Engineer: The target is a DUF4367 domain-containing protein from Selenomonas, possibly just one domain of it.

Target sequence: MKIRIPDWVIYLVILFITVMTMRDTYFYISPQAKQFESTIVDAYMEIPYPTGTVITGPFEIRRKAEHRWLFYRCKSLLTPVELTAFYDNYFQTLGAQKTVSHQTRTQRPPHPRTIVSTSYTYHTEDCVYYISFYKGDVFWTNIFISIRAAADNRLR

Starting nanobody, numbered sequentially: QVQLVETGGGLVQAGGSLRLSCAASGNLSEFAAVGWYRQAPGKQRELVAAIGFYGGTYYADSVQGRFTISRDNAKNAVYLQMNSLTPEDTAVYFCNAKLLIAGPDPEDYRYWGQGTQVTVSS

A model of the two together, with the target as the first chain:
């Protein structure tokens, strides 16, 4: 019994790998991904924040395949309840749908710390906003905000 | 109260260059980000470029490699250098600044300039 891998089978395997690689590259640089990026940067420029709030870091864009996320951080002298009221009011004017989650996280030693956060996702026509409030130093509430385009709807 | 003034617009032939300037009445250190927007006749306003206080820049795909956003703290201004202009770049250009620290009024976080016309002839 003689088993050889014919040259045409080898060429088919190479072709398949090449096509799959080109597909992955296309999704990374696609016009759709670039439009998502434009949408989320514009949303960052538009989203407000209440008096007593300070933006504490840069906006960052995470890129993975065709997907794009923008995120940044704030601190506020407002409580999570007050911050929730502010963002609920803002997103109501955009006709947003809201979902709620609560998370408790424990940081590892040597300084274990229970982090309780309240997280909201606001779904607007253009974007999906994930906003998380958690306790900061003394009188501060830390805020984490992540934005993706609504059309950028993948496994999340 | 912050005021933004755009200058540097005008008429230019295709392939030419212009430098837009956005001068702020306050200190640039008050802004988390400054963005340049443009609006062509009959089209929606679009974000062209943005520069953050902490660093980081953004460019729309249509202008990447041709436009450069920068800031000059000594002159208290943000610039948009526009090279290799095409008729498709014809629009009114607006600068917009997002505050680092929210103002006393809930609507006092973002300010617009009046706009400057850029016209690129073929």
């Amino acid at each position: 019994m003689k088993i050889r891998i014919p040259d045409w089978v080898i060429y088919l395997v190479i072709l398949f790998i090449t096509v799959m690689t080109m597909r992955d590259t296309y999704f990374y640089i696609s016009p759709q991904a670039k439009q998502f990026e434009s949408t989320i940067v514009d949303a960052y420029m538009e989203i407000p924040y209440p008096t007593g709030t300070v933006i504490t870091g840069p906006f960052e864009i995470r890129r993975k395949a065709e997907h794009r996320w923008l995120f940044y951080r704030c601190k506020s002298l407002l409580t999570p309840v007050e911050l929730t009221a502010f963002y609920d009011n803002y997103f109501q004017t955009l006709g947003a749908q809201k979902t709620v989650s609560h998370q408790t996280r424990t940081q590892r030693p040597p300084h274990p710390r229970t982090i309780v956060s309240t997280s909201y996702t606001y779904h607007t026509e253009d974007c999906v906003y994930y906003i998380s409030f958690y306790k900061g130093d003394v009188f501060w509430t830390n805020i984490f905000i992540s934005i993706r385009a609504a059309a950028d709807n993948r496994l999340r | 109260q912050v005021q933004l003034v755009e200058t540097g617009g005008g008429l230019v032939q295709a392939g030419g260059s212009l430098r837009l300037s956005c001068a702020a009445s306050g200190n640039l250190s008050e802004f988390a980000a400054v963005g340049w927007y443009r609006q062509a006749p009959g089209k929606q306003r679009e974000l062209v470029a943005a520069i953050g206080f902490y660093g980081g820049t953004y460019y729309a795909d249509s202008v990447q490699g041709r436009f450069t956003i920068s800031r000059d703290n000594a002159k208290n201004a943000v610039y948009l250098q526009m090279n290799s202009l095409t008729p498709e770049d014809t629009a009114v250009y607006f600068c917009n600044a997002k505050l680092l620290i929210a103002g006393p009024d809930p609507e006092d976080y973002r300010y617009w300039g009046q706009g400057t016309q850029v016209t690129v002839s073929s």

Analyst: All structures and binding changes here are computed predictions, not laboratory measurements.

Engineer: Binder A32 in CDR1 rests against target I55, while R110 in CDR3 contacts target M45 and E46, hydrogen-bonding to the M45 backbone. Does the A32->Y, R110->N mutant bind more tightly than the starting sequence?

Analyst: No; predicted binding is far weaker. The mutant has no reliable placement on the target, and neither mutation can be singled out.

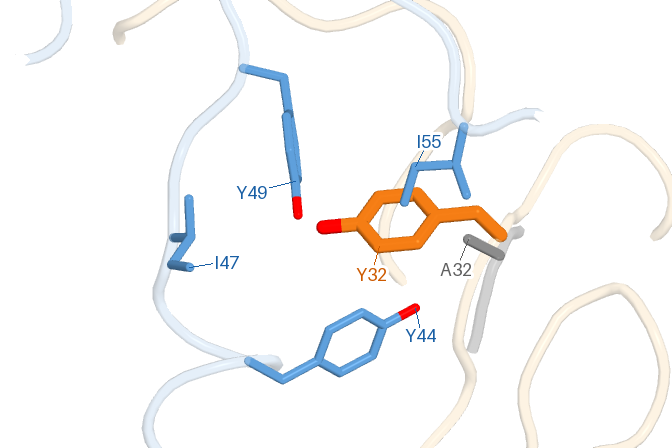
A32->Y near target Y44, I47, Y49 and I55, with the old side chain gray, the new one orange and the target blue. The close-ups each come from a single predicted structure, whose polar contacts are dashed; only those that persist from model to model count as bonds in the text.

Engineer: In CDR3, L99's backbone hydrogen-bonds to target Y49, and L100 lies against target I55, bonding backbone to backbone. Would L99->Y with L100->F compromise the hold?

Analyst: Yes, severely, by prediction. No dependable pose emerges. Two aromatic rings may crowd this stretch, though either could be responsible.

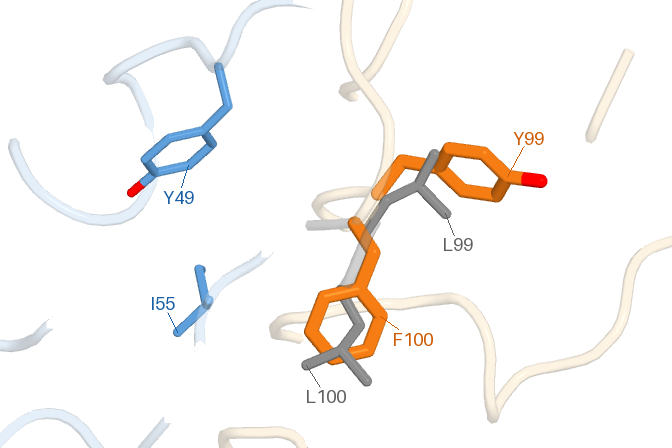
L99->Y and L100->F near target Y49 and I55.

Engineer: Binder Y54 in CDR2 covers target T56, G57 and P58. Y109 in CDR3 meets target E46, P48 and Y49, hydrogen-bonding to the E46 backbone. Briefly: Y54->F plus Y109->D, and binding?

Analyst: They are predicted to impair it, and the pose is uncertain. Aspartate near acidic E46 is a plausible cause, but the mutations aren't separated here.

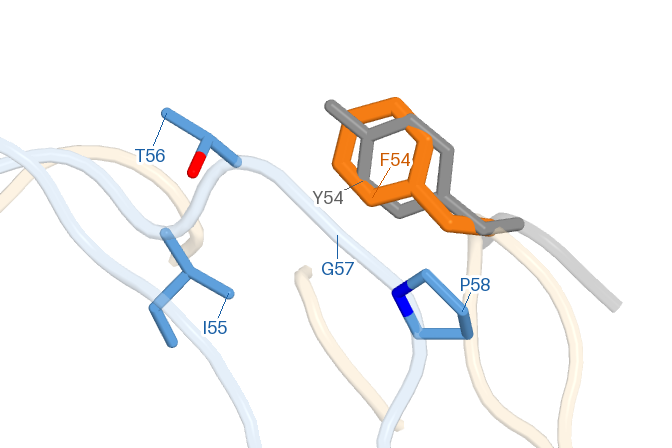
Y54->F near target I55, T56, G57 and P58.

Engineer: How should R110->Q alone, at the contact with target M45 and E46, rank against the parent sequence?

Analyst: Far below it in predicted binding. Glutamine is shorter and neutral, but without a trustworthy pose the cause stays open.

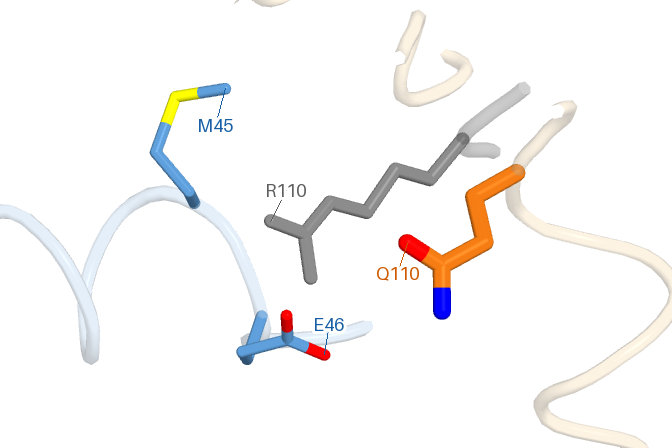
R110->Q near target M45 and E46.

Engineer: Does Y109->L, replacing the ring against target E46, P48 and Y49, bind more tightly?

Analyst: No; computed binding is much weaker, with no settled pose. Leucine lacks both the flat ring and the hydroxyl, so greasiness alone seems insufficient.

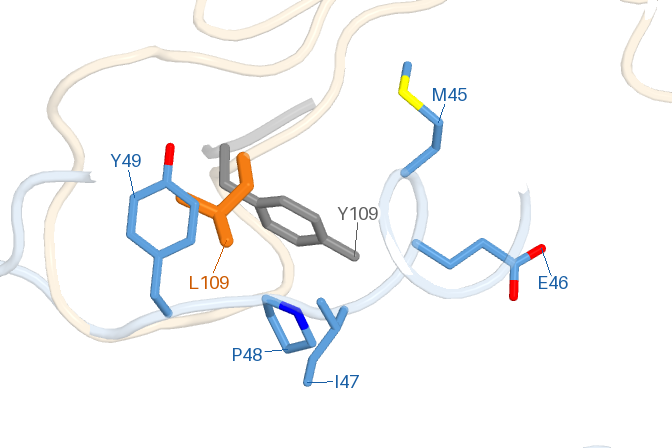
Y109->L laid onto the parent's pose, near target E46, P48 and Y49.

Engineer: I101 in CDR3 leans on target V54. Would I101->A compromise the hold?

Analyst: Unlikely; the predicted hold tightens, and this becomes the parent sequence. Alanine only grazes target Y49, T53 and V54. The contacts don't explain the gain, though less bulk may let the loop settle.

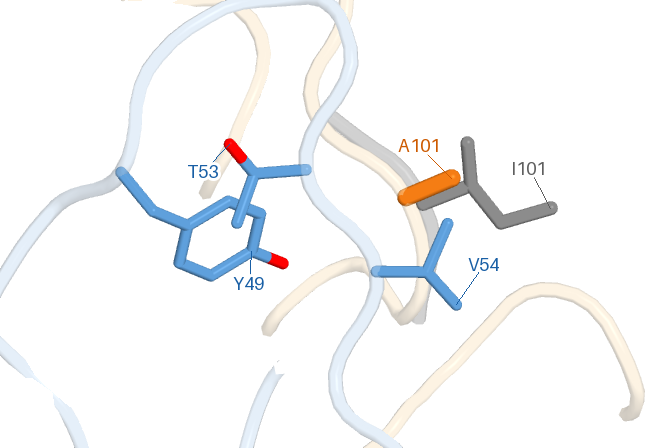
I101->A near target Y49, T53 and V54.

Engineer: Neighbouring A102 sits against target Y49 and shares a backbone hydrogen bond with target T53. What does A102->L do to binding?

Analyst: It sharply impairs predicted binding, leaving no credible pose. There may be room for only a small side chain here.

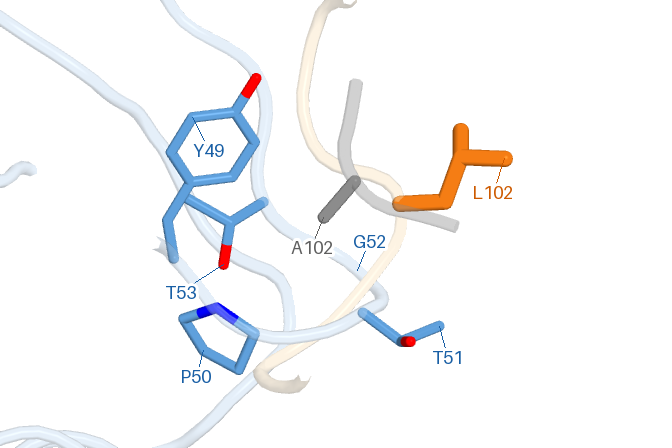
A102->L laid onto the parent's pose, near target Y49, T51 and T53.

Engineer: L100 has its side-chain and backbone contacts with target I55, while E107, also in CDR3, has no consistent target contact. Where does L100->V with E107->S rank?

Analyst: Above the parent sequence in predicted binding, so both mutations carry forward. Valine keeps the backbone bond but loses the side-chain contact, serine makes no lasting contact, and A102's bond to target T53 disappears. Valine's liking for extended backbones could help, but the contacts explain little and neither mutation is isolated.

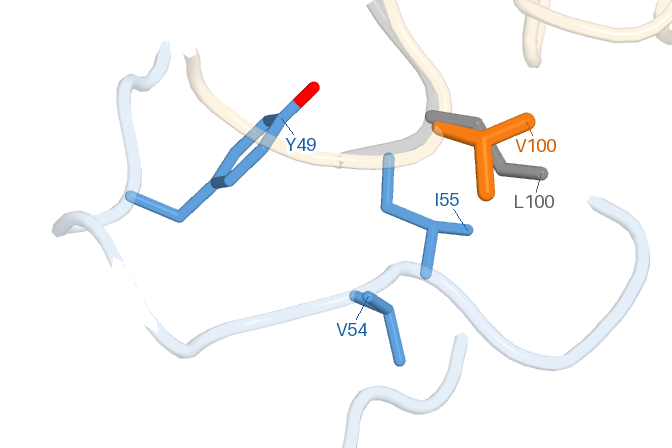
L100->V near target Y49, V54 and I55.

Engineer: Binder G56 in CDR2 only brushes target F59. Does G56->E bind more tightly?

Analyst: Yes, far more tightly by prediction, and it joins the parent sequence. Glutamate lies along target P58 and F59 and hydrogen-bonds to the F59 backbone, apparently reaching a surface that glycine cannot. Binder F53 now contacts target I55, and binder Y54 bonds to that residue's backbone. Binder A32 moves from I55 to Y49, while binder K98 loses its packing against Y44 and I55.

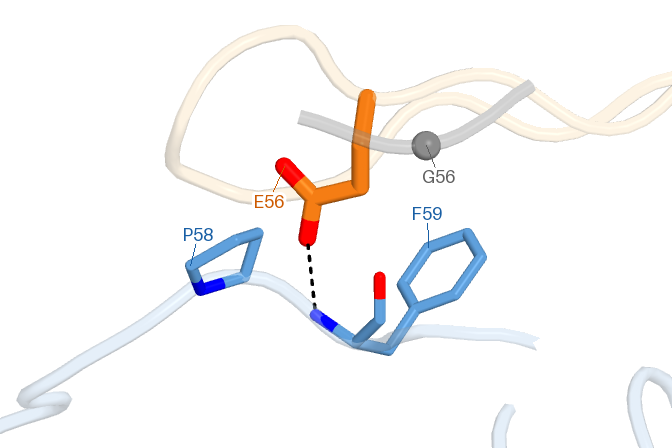
G56->E near target P58 and F59.

Engineer: A33 in CDR1 nestles against target M45. Would A33->Q compromise the hold?

Analyst: Yes, the predicted hold is much weaker. Glutamine touches target Y44 and M45 and hydrogen-bonds to Y44. However, binder K98 trades its bond to the Y44 backbone for one to M45, and binder A32 and F53 lose target Y49 and I55. The longer side chain probably displaces its neighbours.

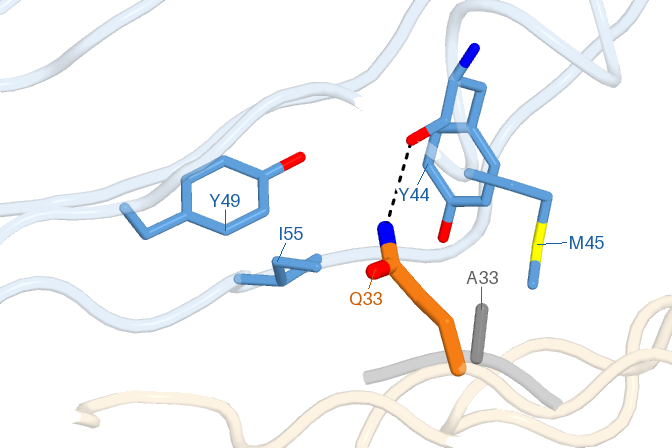
A33->Q near target Y44, M45, Y49 and I55.

Engineer: In the current parent sequence, R110 keeps its earlier contacts and also forms a salt bridge with target E46. Briefly: R110->L and binding?

Analyst: Essentially no predicted effect, so arginine stays. Leucine touches E46 without the salt bridge or the M45 bond, while binder P104 picks up target F86 and Y109 picks up target I47. Those contacts may compensate; the positive charge appears dispensable.

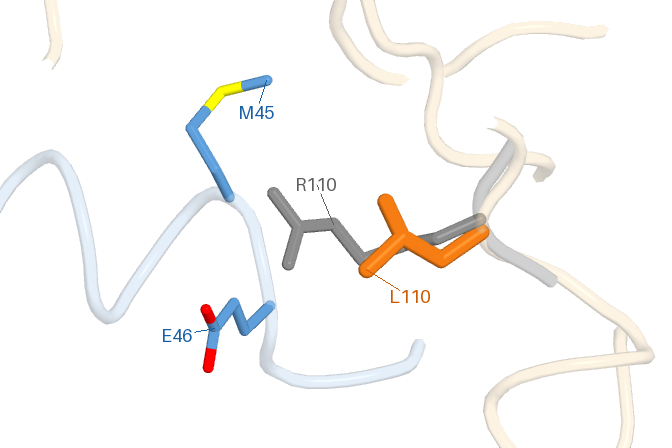
R110->L near target M45 and E46.

Engineer: How should R110->Y, replacing that same arginine beside target M45 and E46, be ranked?

Analyst: Far below the parent sequence in predicted binding. Tyrosine contacts E46 and bonds to its backbone, and binder A102 gains backbone bonds to target Y49 and T51. Yet binder F53 and V100, both against target I55 in the parent, lose that contact. The ring may shift the binder's seating.

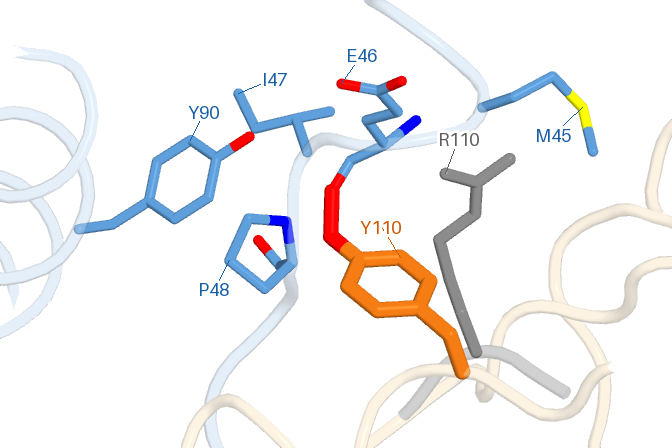
R110->Y near target M45, E46, I47 and P48.

Engineer: Y109 now rests on target E46 and P48, still bonding to the E46 backbone. Does Y109->D alone bind more tightly?

Analyst: No; modelled binding is far weaker. Aspartate finds no stable contact, and binder F53 and V100 again lose target I55. Together with the leucine mutant, this suggests that losing tyrosine is costly, and repulsion from E46 may add to it.

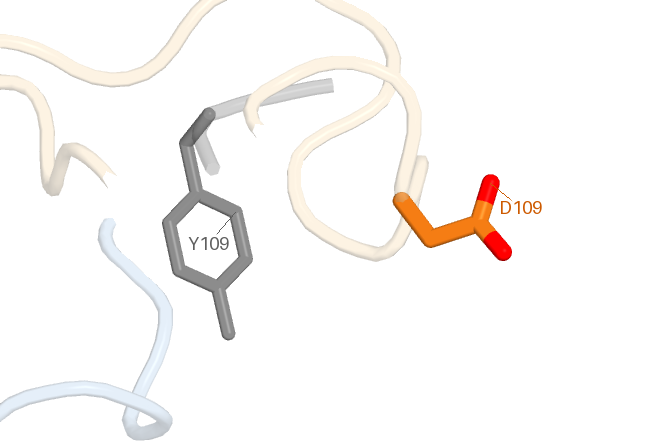
Y109->D with the old binder laid onto the new pose, and no target residue close enough to draw.

Engineer: G103 in CDR3 just skims target T51, and Y109 holds target E46 and P48. Would G103->R with Y109->F compromise the hold?

Analyst: Yes, it is predicted to loosen. The arginine's backbone bonds to T51, and phenylalanine spreads over target E46 through Y49 but lacks the bond to E46. Binder F53 and Y54 lose their respective packing and hydrogen bond with target I55. The missing hydroxyl may matter, but so may replacing a flexible glycine.

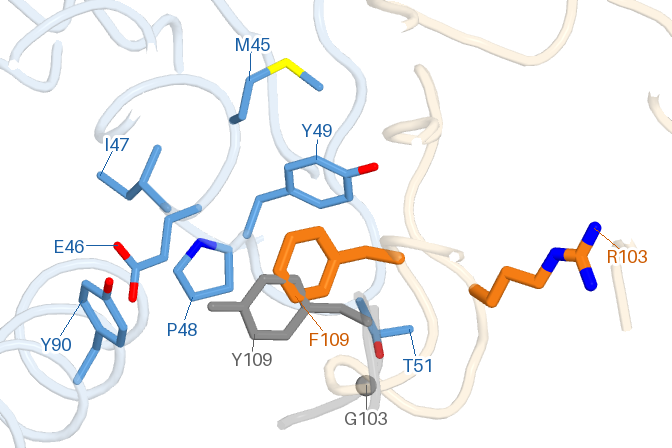
G103->R and Y109->F near target E46, P48, Y49 and T51.

Engineer: Binder Y54 spans target I55 through P58 and bonds to the I55 backbone, while R110 engages target M45 and E46. What do Y54->V and R110->N do to binding?

Analyst: They greatly impair predicted binding. Valine reaches only P58, asparagine keeps only the M45 backbone bond, and binder F53 and V100 come off target I55. Lost coverage is a plausible reason, though the blame can't be divided.

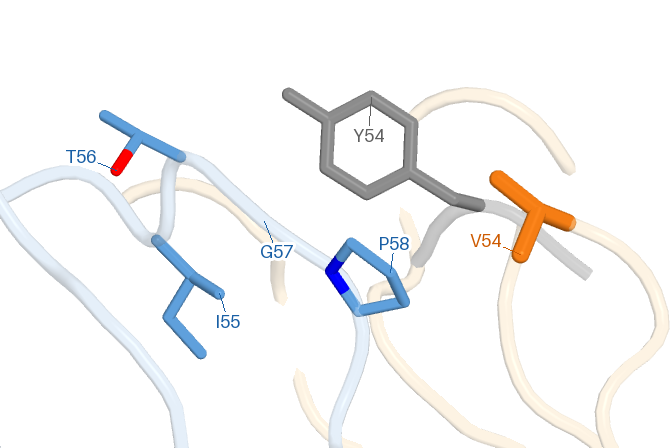
Y54->V near target I55, T56, G57 and P58.

Engineer: Which design is best overall?

Analyst: The one carrying G56->E, L100->V, I101->A and E107->S. Its predicted binding is far better than the starting sequence's, with a confidently modelled interface.

Final sequence: QVQLVETGGGLVQAGGSLRLSCAASGNLSEFAAVGWYRQAPGKQRELVAAIGFYGETYYADSVQGRFTISRDNAKNAVYLQMNSLTPEDTAVYFCNAKLVAAGPDPSDYRYWGQGTQVTVSS

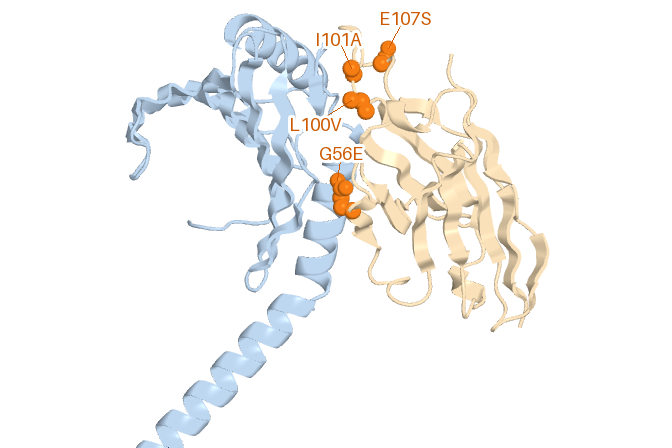
The final complex, with the target pale blue, the binder pale orange and the mutated side chains as orange spheres.

Engineer: What does this target want from a binder?

Analyst: The predictions favor a CDR2 that follows target I55 through F59, with glutamate at binder position 56 reaching the F59 backbone. Binder F53, Y54 and V100 gather around target I55, and several weaker mutants lose contacts there. Tyrosine is favored at binder 109, against target E46 and P48. At 110, beside E46, arginine or leucine serves.

Binder K98 bonds to the backbone of target Y44 and I47. In the framework, Y37 bonds to target D42, L47 meets V41 and D61 pairs with K34, while CDR2's Y58 covers target E37 and V41. These positions are never mutated, so their preferences are unknown.

The predictions also favor small side chains at binder 33, 101 and 102. They disfavor leucine or aspartate at 109, glutamine or tyrosine at 110, and paired aromatics at 99 and 100. A new hydrogen bond seems to help only when the surrounding fit survives.